Substitutions in an antibody Fv modelled against a discoidin domain-containing protein

The target was a discoidin domain-containing protein from the Bacillus cereus group, or possibly one domain of it: MKVSTNSEESSQVEDLASHAIDGNPDTLWHSKWSEQNQYPYSLTLEMDEMQTITQVAYLPRQDSEENGRILQYNIYTSVDGLTFEKVSSGTWENNSDKKTATFAPVSAKYVKLAVLNGVNGFASAAEVDILGY

The starting antibody Fv, numbered sequentially along each chain, was: VH: DVQLQESGPSLVKPSQTLSLTCSVTGDSISKRFWSWIRKFPGNRLEYMGFVSYRGIGVYNPSLKSRISITRDTSKNQYYLDLNSVTTEDTATYYCANLNLPYWGQGTLVTVSA VL: DIVLTQSPATLSVTPGNSVSLSCRASQSIGTSLHWYQQKSHESPRLLIKYASTLESGIPSRFSGSGSGTDFTLSINSVETEDFGMYFCQQSIQQPFTFGGGTKLEIK

Co-folded model of the target and the binder:
């Protein structure tokens, strides 16, 4: 699985988008904080092959900090990486508990988690997982 | 409990640099974002900027050429430097952590000849 | 910059009555709106975070509502300790900005 983003803090290599898919809850993606930025931010995950998916799971940062906890989101899917369809939208509580977005089954190769609002104008993630059959 | 305390001069002459210190107790400054905010006469609040947990300052564009926010993790302190002050910089200056709702007591700085 | 407009500028109230304070944003800020109280010679005190979440230790007579551009702070049965300045602040984008404040005073 590959990941890309439109915003990440890379000045110290600790906050890269790849940390959201590395399976380590002690590493994180963080949107760029060294410059002024504005929503939306996104992570786009490319699966190795087309899959039928039903859920995106989001694990917030697990350190003592709350910056960038995702509060409002959209989930998009794509088969070609060019045309994206929204399959879910919602809000998540401001805490460190694992969150989910569940939607009707869809065939996709790409999943985009779009962040419309987060703590203090940022976005962050310890892990983002795609679930389905 | 986290406590913040501002210190520095109460009077600065025009064209000089205003320099303030925020001393933090009860938490490590290396773990959080730390801000400076000022309140002008007439109750207008202005968010000046912050220093990140990586030691990088990010500033309100209205101040960007005049402001520096830095830290010293060994002293658990962070600092405000505001260059080339005028009487319009007279305000009460607060250090704050907006992620944890802690503010210092504030310090009045008057810019006057 | 996102402009926050608070109204009214001054609100006179007899203790025991209820009041509402308004904050309007120049563009949608979702629920990223916070309310502070500041009494004379004190630092700002956080009351409500994210439009409606009461900060720990704040009396339940305070409540907040709204989303998008229009937000309200409500105080049920105002007490004498509630008089002072009230500010809203947005955190959806930098630079963070504050409203001009509402002064709550005894009638």
């Amino acid at each position: 699985m590959k990941v890309s983003t439109n915003s990440e803090e890379s000045s110290q290599v600790e906050d890269l988008a790849s940390h959201a898919i590395d399976g380590n809850p002690d590493t994180l993606w963080h949107s760029k904080w060294s410059e002024q930025n504005q929503y939306p931010y996104s992570l786009t995950l490319e699966m190795d092959e087309m899959q039928t998916i039903t859920q995106v799971a989001y694990l917030p940062r697990q350190d003592s900090e709350e910056n960038g906890r995702i509060l409002q989101y959209n989930i998009y899917t794509s088969v070609d990486g060019l045309t994206f369809e929204k399959v879910s939208s919602g809000t998540w509580e401001n805490n460190s508990d694992k969150k989910t977005a569940t939607f009707a089954p869809v065939s996709a190769k790409y999943v985009k988690l779009a962040v419309l609002n987060g703590v203090n104008g940022f976005a962050s993630a310890a892990e983002v997982d795609i679930l389905g059959y | 409990d986290v406590q913040l305390q501002e210190s520095g001069p109460s009077l600065v002459k025009p064209s000089q640099t205003l320099s303030l210190t925020c001393s933090v107790t009860g938490d490590s400054i290396s773990k959080r974002f730390w801000s400076w905010i000022r309140k002008f006469p007439g109750n207008r609040l202005e968010y000046m900027g912050f220093v990140s947990y990586r030691g990088i300052g990010v500033y309100n564009p209205s101040l960007k050429s005049r402001i520096s926010i830095t830290r010293d993790t060994s002293k658990n302190q962070y600092y405000l430097d505001l260059n080339s002050v005028t009487t319009e910089d007279t305000a009460t200056y607060y250090c704050a952590n907006l992620n944890l709702p802690y503010w210092g007591q504030g310090t009045l700085v008057t810019v006057s000849a | 910059d996102i402009v926050l407009t608070q109204s009214p500028a001054t609100l006179s109230v007899t203790p025991g009555n209820s009041v509402s304070l308004s904050c309007r944003a120049s563009q949608s800020i979702g629920t990223s709106l916070h309310w502070y109280q500041q009494k004379s010679h004190e630092s700002p005190r956080l009351l409500i975070k994210y439009a409606s979440t009461l900060e720990s230790g704040i009396p339940s007579r305070f409540s907040g509502s709204g989303s998008g551009t229009d937000f309200t702070l409500s105080i049920n049965s105002v007490e004498t300790e509630d008089f002072g300045m009230y500010f809203c602040q947005q955190s959806i984008q930098q630079p963070f900005t504050f409203g001009g404040g509402t002064k709550l005073e005894i009638k």

All structures and effects on binding described here were computational predictions, and none was measured.

Round 1 introduced light G30Y in CDR-L1, where the glycine had no steady contact with the target. The substitution was predicted to strengthen binding, and the variant became the current lead. The tyrosine lay against target strand residues Q72, L116 and N117. Its broad ring probably covered surface that glycine, lacking a side chain, could not reach.

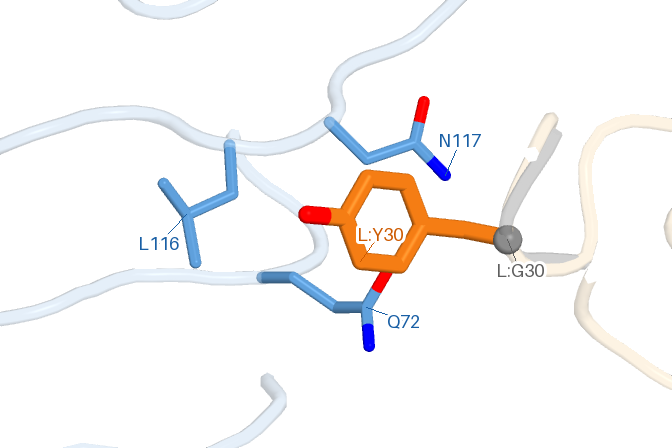
Light G30Y near target Q72, L116 and N117, with the old side chain in gray, the new one in orange and target residues in blue. Only one of the repeated predictions is pictured each time, with dashes for its possible hydrogen bonds; the text goes by what most predictions agree on, which may be fewer bonds.

Round 2 combined heavy K31Q + Y53L. K31, in CDR-H1, only grazed target S64 and E65, while Y53, in CDR-H2, rested on target W33 and hydrogen-bonded to target R61. The pair was predicted to be severely damaging and was dropped. The variant could not be placed on the target with confidence. Leucine cannot reproduce the tyrosine's hydrogen bond, and glutamine removed a positive charge near an acidic loop, but the two effects could not be separated.

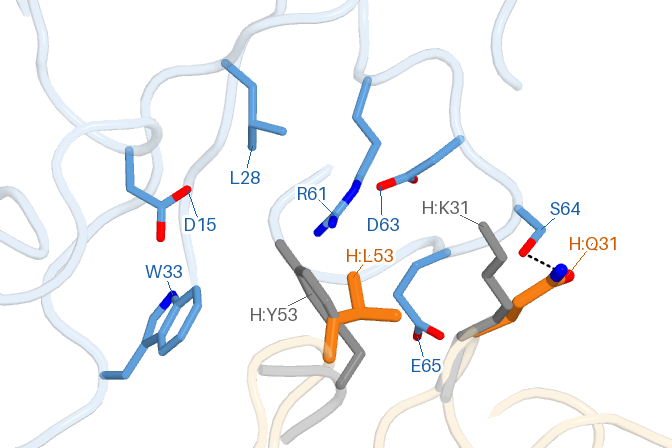
Heavy K31Q + Y53L, with target residues including W33, R61, S64 and E65.

In round 3, heavy L98F replaced a CDR-H3 leucine that made only marginal contact with target N120. The variant scored above the current lead and took its place. The phenylalanine met target N67, N120 and F122, suggesting that the larger ring filled space between these loops. Elsewhere, heavy R54 shifted toward target V13 and lost its packing and salt bridge with target E14.

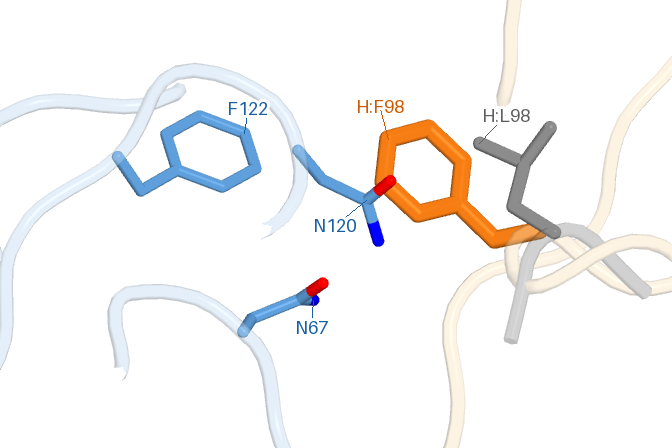
Heavy L98F with target N67, N120 and F122.

Round 4 tested light Y50R in CDR-L2, where the tyrosine leaned on target L71. This was predicted to impair binding greatly, so the tyrosine stayed. No reliable binding arrangement emerged. A flexible, charged side chain was presumably a poor substitute for an aromatic face against this hydrophobic strand residue.

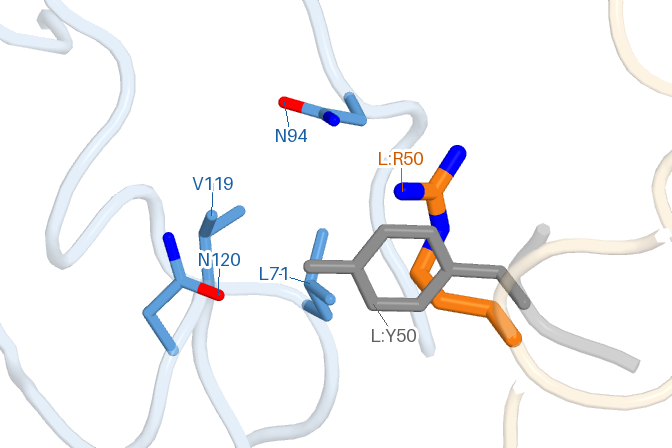
Light Y50R with target L71, N94, V119 and N120.

Round 5 joined heavy F33P + Y59F + light Q94S. Heavy F33, in CDR-H1, sat against target W33 and F122; heavy Y59, in CDR-H2, had no stable contact; and light Q94, in CDR-L3, brushed target Q36 and F122. The combination scored far below the current lead and was discarded. Its placement on the target was uncertain. Proline was the most plausible cause, since it removed an aromatic contact and would constrain the backbone, although it was not tested alone.

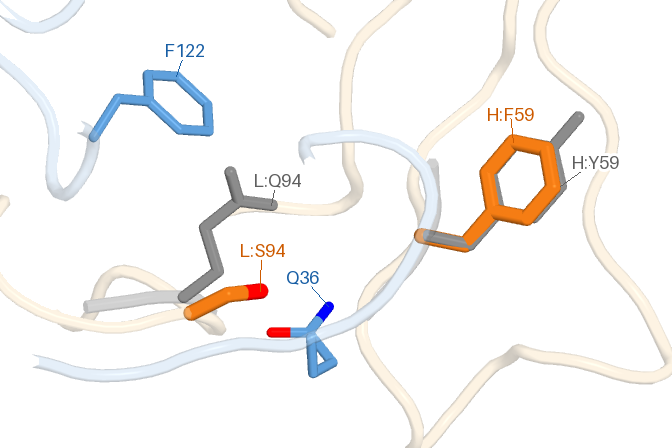
Light Q94S and heavy Y59F with target Q36 and F122, the variant laid onto the earlier design's pose.

In round 6, heavy R54Y altered a CDR-H2 arginine that now touched target V13 and W33. The substitution was predicted to be advantageous and was carried forward. The tyrosine settled against target Q12 and W33. With the salt bridge to target E14 already gone, the positive charge probably offered little, and a rigid ring with a polar tip may have fitted this surface better.

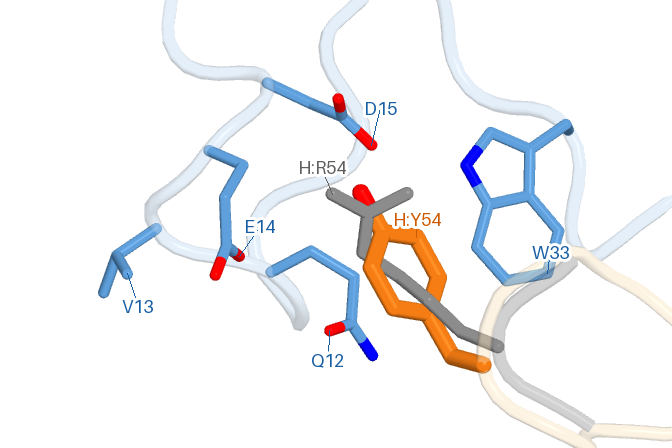
Heavy R54Y with target Q12, V13, E14, D15 and W33.

Round 7 made light F96R in CDR-L3, where the phenylalanine was packed against target N120. The change was predicted to weaken binding and was not kept. Arginine formed a hydrogen bond to the same target asparagine. That bond apparently did not repay the loss of the ring and the cost of bringing a charge into the interface.

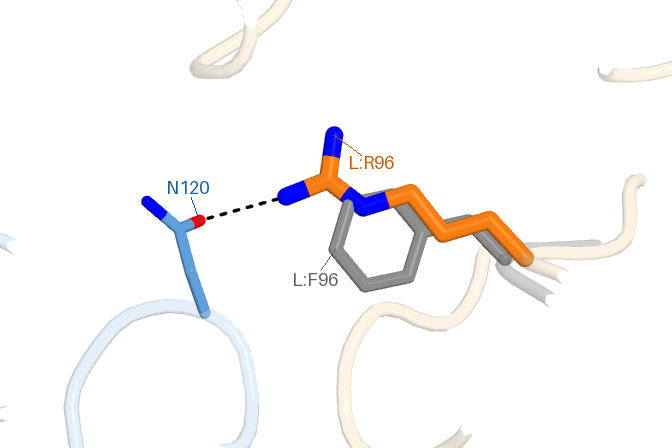
Light F96R with target N120.

Round 8 returned to the tyrosine beside target L71 with light Y50W. The substitution was predicted to be tolerated, with essentially no change in binding, and the current lead was retained. Tryptophan preserved the contact with target L71 and also reached target V119. Set beside the arginine result, this suggested that the position favored an aromatic ring but gained little from a larger one.

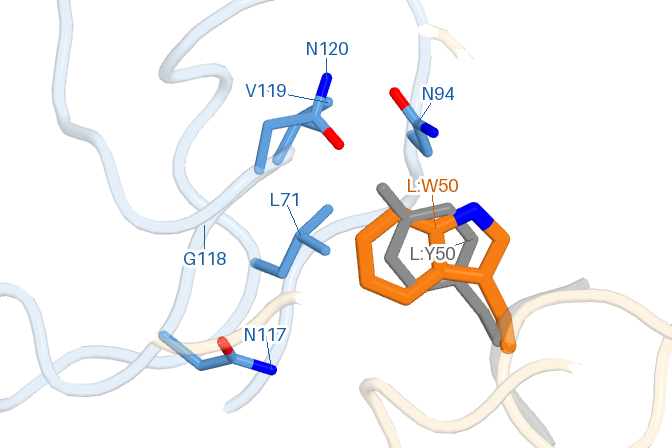
Light Y50W with target residues including L71, V119 and N120.

Round 9 paired heavy N99S + light I92Y. Heavy N99, in CDR-H3, hydrogen-bonded to target N120, and light I92, in CDR-L3, contacted target Y39. Together they were predicted to improve binding, and both entered the current lead. The serine bonded to target E65 and N67, while the tyrosine spanned target Y39 and N117. Heavy Y54 also gained packing with target E14 and D15, and heavy F98 exchanged its packing on target N67, N120 and F122 for a backbone hydrogen bond to N120. A compact polar residue and a broader ring may each have suited their sites, but neither could be credited individually.

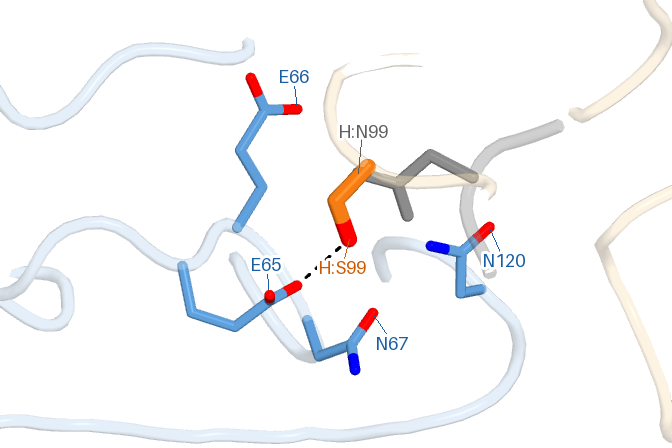
Heavy N99S with target E65, E66, N67 and N120.

In round 10, heavy F50T replaced a CDR-H2 phenylalanine at the fringe of target W33 and F122. Binding was predicted to weaken sharply, and the substitution was rejected. The Fv adopted a different pose, with the threonine against target L131, outside the original site. The phenylalanine's faint contacts did not explain so large an effect; it may have supported neighbouring binder side chains.

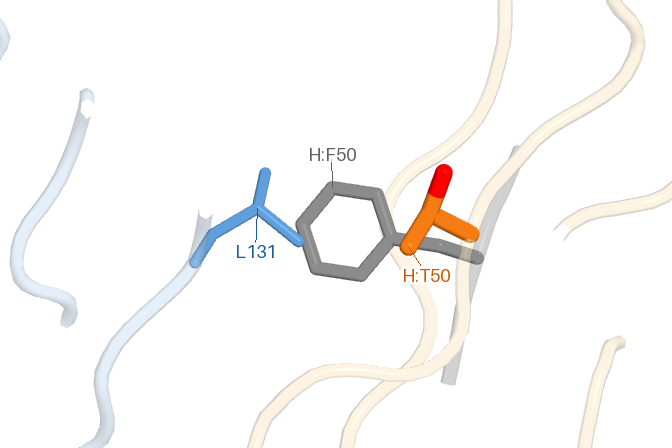
Heavy F50T with target L131, the old binder laid onto the new pose.

Round 11 combined heavy F33Y + light Y50F + S91D. Heavy F33 lay against target W33 and F122, light Y50 against target L71, and light S91, in CDR-L3, shared a backbone hydrogen bond with target G121. The set was predicted to be strongly damaging and was abandoned. Heavy Y33 kept target F122 but lost target W33, whereas light F50 still met L71. Light D91 retained the backbone bond and pressed against target N120. Additional contacts appeared from heavy P61 to target Q36 and from heavy F98 to target N67 and N120. The lost aromatic contact or a partly buried carboxylate could have outweighed these gains, but neither was isolated.

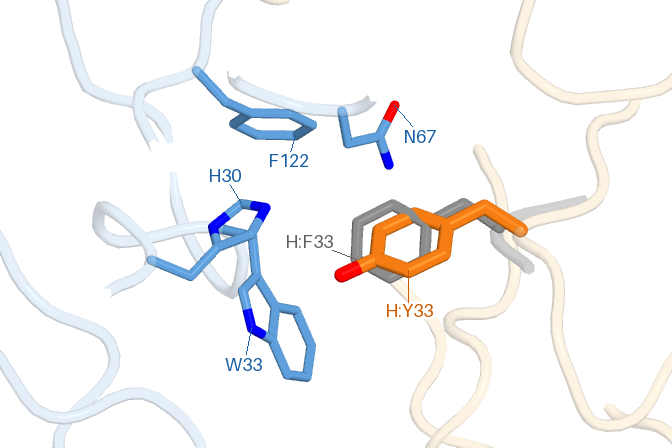
Heavy F33Y with target H30, W33, N67 and F122.

Round 12 tested heavy Y54L + light Y50W + F96L. Heavy Y54 by then covered target Q12, E14, D15 and W33 and hydrogen-bonded to D15; light Y50 and F96 contacted target L71 and N120, respectively. This variant fell far below the current lead in predicted binding and was set aside. The Fv moved to another surface, with heavy L54 at target M1, I21 and D129, light W50 at target P105, and light L96 just reaching target Y133. Because light Y50W had been tolerated alone, replacing the other aromatic residues with leucine was the likelier cause.

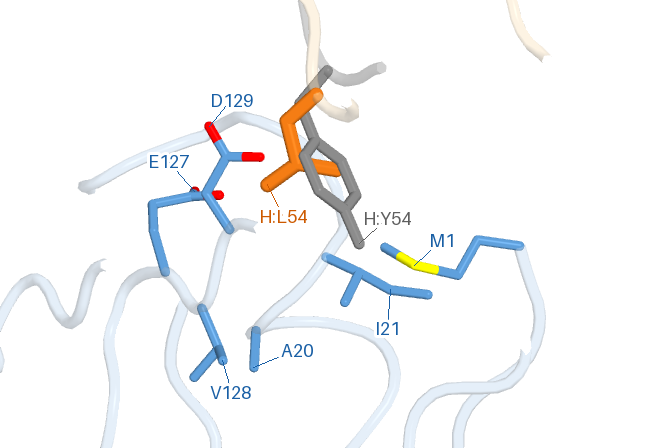
Heavy Y54L with target residues including M1, I21 and D129, the old binder laid onto the new pose.

In round 13, heavy Y54F removed only the hydroxyl from the tyrosine that hydrogen-bonded to target D15. The substitution was predicted to impair binding, and tyrosine was retained. The phenylalanine still touched target Q12, E14 and W33, but both the bond and the packing with D15 disappeared. The hydroxyl therefore seemed to matter in addition to the ring.

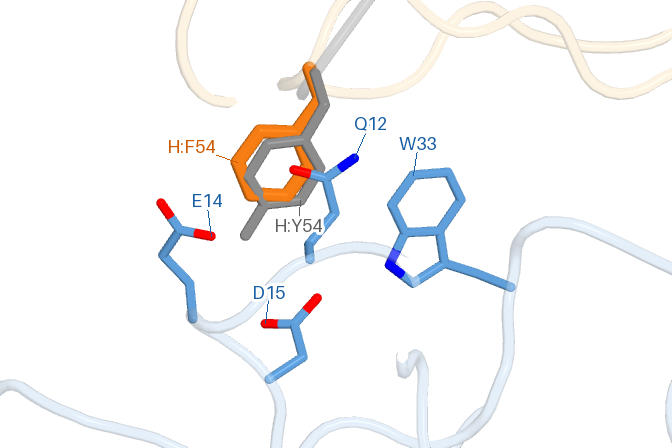
Heavy Y54F with target Q12, E14, D15 and W33.

Round 14 introduced heavy I56N in CDR-H2, where the isoleucine adjoined target W33. The variant scored about level with the current lead and did not replace it. Asparagine maintained the contact, implying that a similarly sized polar side chain could serve here as well as a hydrophobic one.

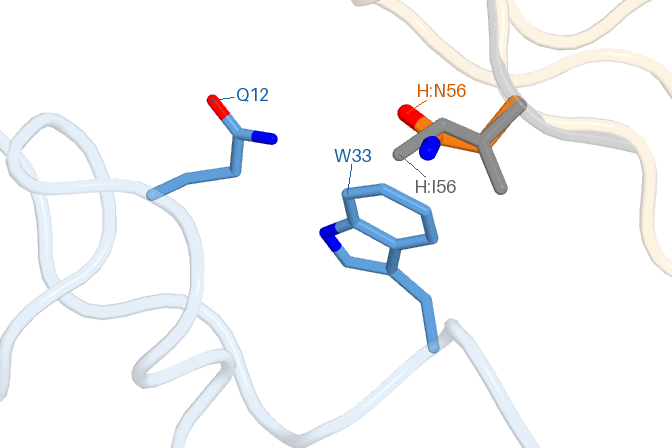
Heavy I56N with target Q12 and W33.

Round 15 brought together heavy F33W + F98L + P101S. Heavy F33 contacted target W33 and F122, heavy F98 bonded to target N120 through its backbone, and heavy P101, in CDR-H3, had no persistent contact. The combination was predicted to strengthen binding and was adopted. Heavy W33 kept both aromatic partners and added packing and a backbone hydrogen bond with target E65. The restored heavy L98 lay against target N120, while heavy S101 made no steady contact either. Heavy K31 and Y53 gained hydrogen bonds to target S64 and D63, respectively, and heavy F50 closed against target F122, although heavy S99 lost its bond to target E65. The larger indole may have drawn the neighbouring loops together, but the gain could be assigned only to the whole set.

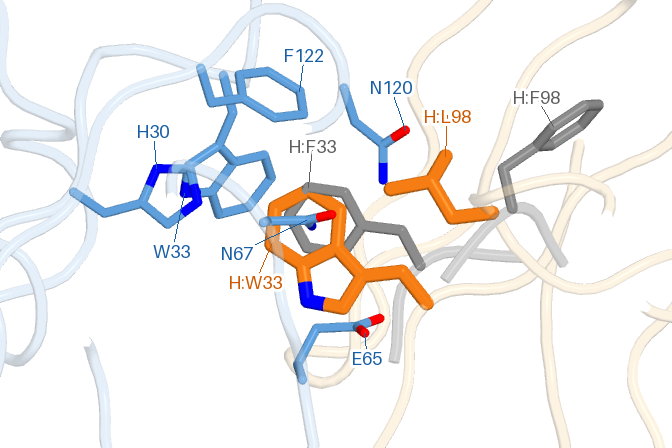
Heavy F33W + F98L with target residues including W33, E65, N120 and F122.

In round 16, light Y92D replaced the tyrosine spanning target Y39 and N117. The variant scored below the current lead and was not adopted. Aspartate still touched target Y39 and hydrogen-bonded to N117, and light Q94 gained a bond to the backbone of target N120. However, hydrogen bonds from heavy K31, W33 and Y53 to target S64, E65 and R61, respectively, were lost. The smaller, charged residue may have shifted the seating of the whole Fv.

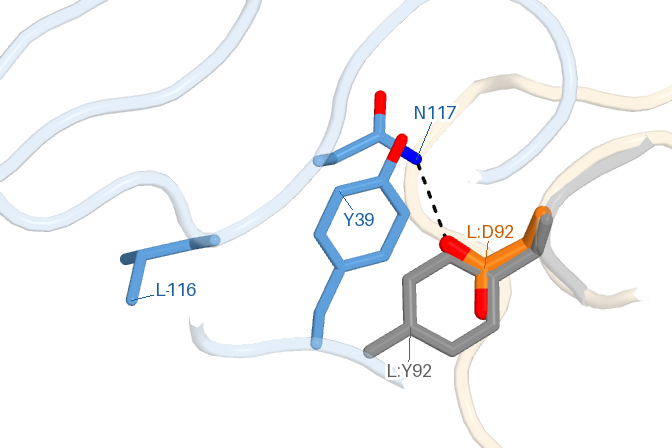
Light Y92D with target Y39, L116 and N117.

The best design overall was thus the one from round 15, carrying heavy F33W + R54Y + N99S + P101S and light G30Y + I92Y. It was predicted to bind far better than the starting Fv, with a confidently modelled interface.

Its sequence was: VH: DVQLQESGPSLVKPSQTLSLTCSVTGDSISKRWWSWIRKFPGNRLEYMGFVSYYGIGVYNPSLKSRISITRDTSKNQYYLDLNSVTTEDTATYYCANLSLSYWGQGTLVTVSA VL: DIVLTQSPATLSVTPGNSVSLSCRASQSIYTSLHWYQQKSHESPRLLIKYASTLESGIPSRFSGSGSGTDFTLSINSVETEDFGMYFCQQSYQQPFTFGGGTKLEIK

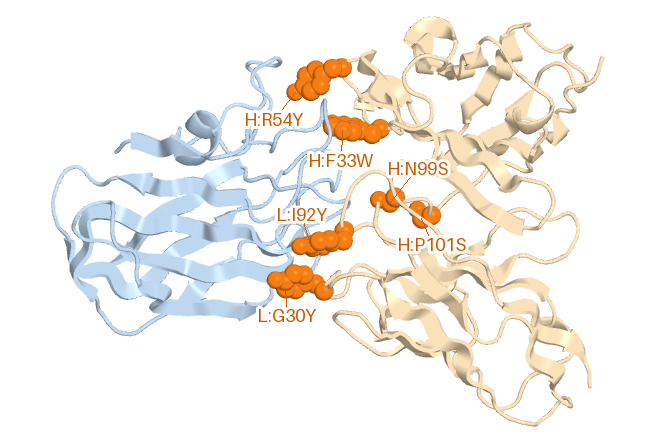
The whole final complex, with the target in pale blue, the binder in pale orange and side chains that differ from the start as orange spheres.

Overall, the predictions favored aromatic side chains around target W33 and F122, with tryptophan at heavy 33 in the best combination and phenylalanine retained at heavy 50. Beside the target's acidic loops they favored rings that could also hydrogen-bond, with heavy Y54 reaching D15 and heavy Y53 reaching R61 and D63. Heavy K31 and R32 bonded to target S64, and the small, polar heavy S99 bonded to target E66 and N120. Heavy 56 accepted isoleucine or asparagine, while the choice between leucine and phenylalanine at heavy 98 appeared to depend on its neighbours.

On the light chain, the predictions favored tyrosine at 30 against target Q72, L116 and N117, tyrosine at 92 against target Y39 and N117, tyrosine or tryptophan at 50 against target L71, and phenylalanine at 96 against target N120. Light S91 supplied a backbone bond to target G121. They disfavored replacing the rings at light 50, 92 or 96 with charged residues, even where a new hydrogen bond formed, as well as removing the hydroxyl at heavy 54 or shrinking heavy 50 to threonine. Proline at heavy 33, leucine at heavy 53, heavy 54 or light 96, and aspartate at light 91 also warranted caution, although each was tested only in combination.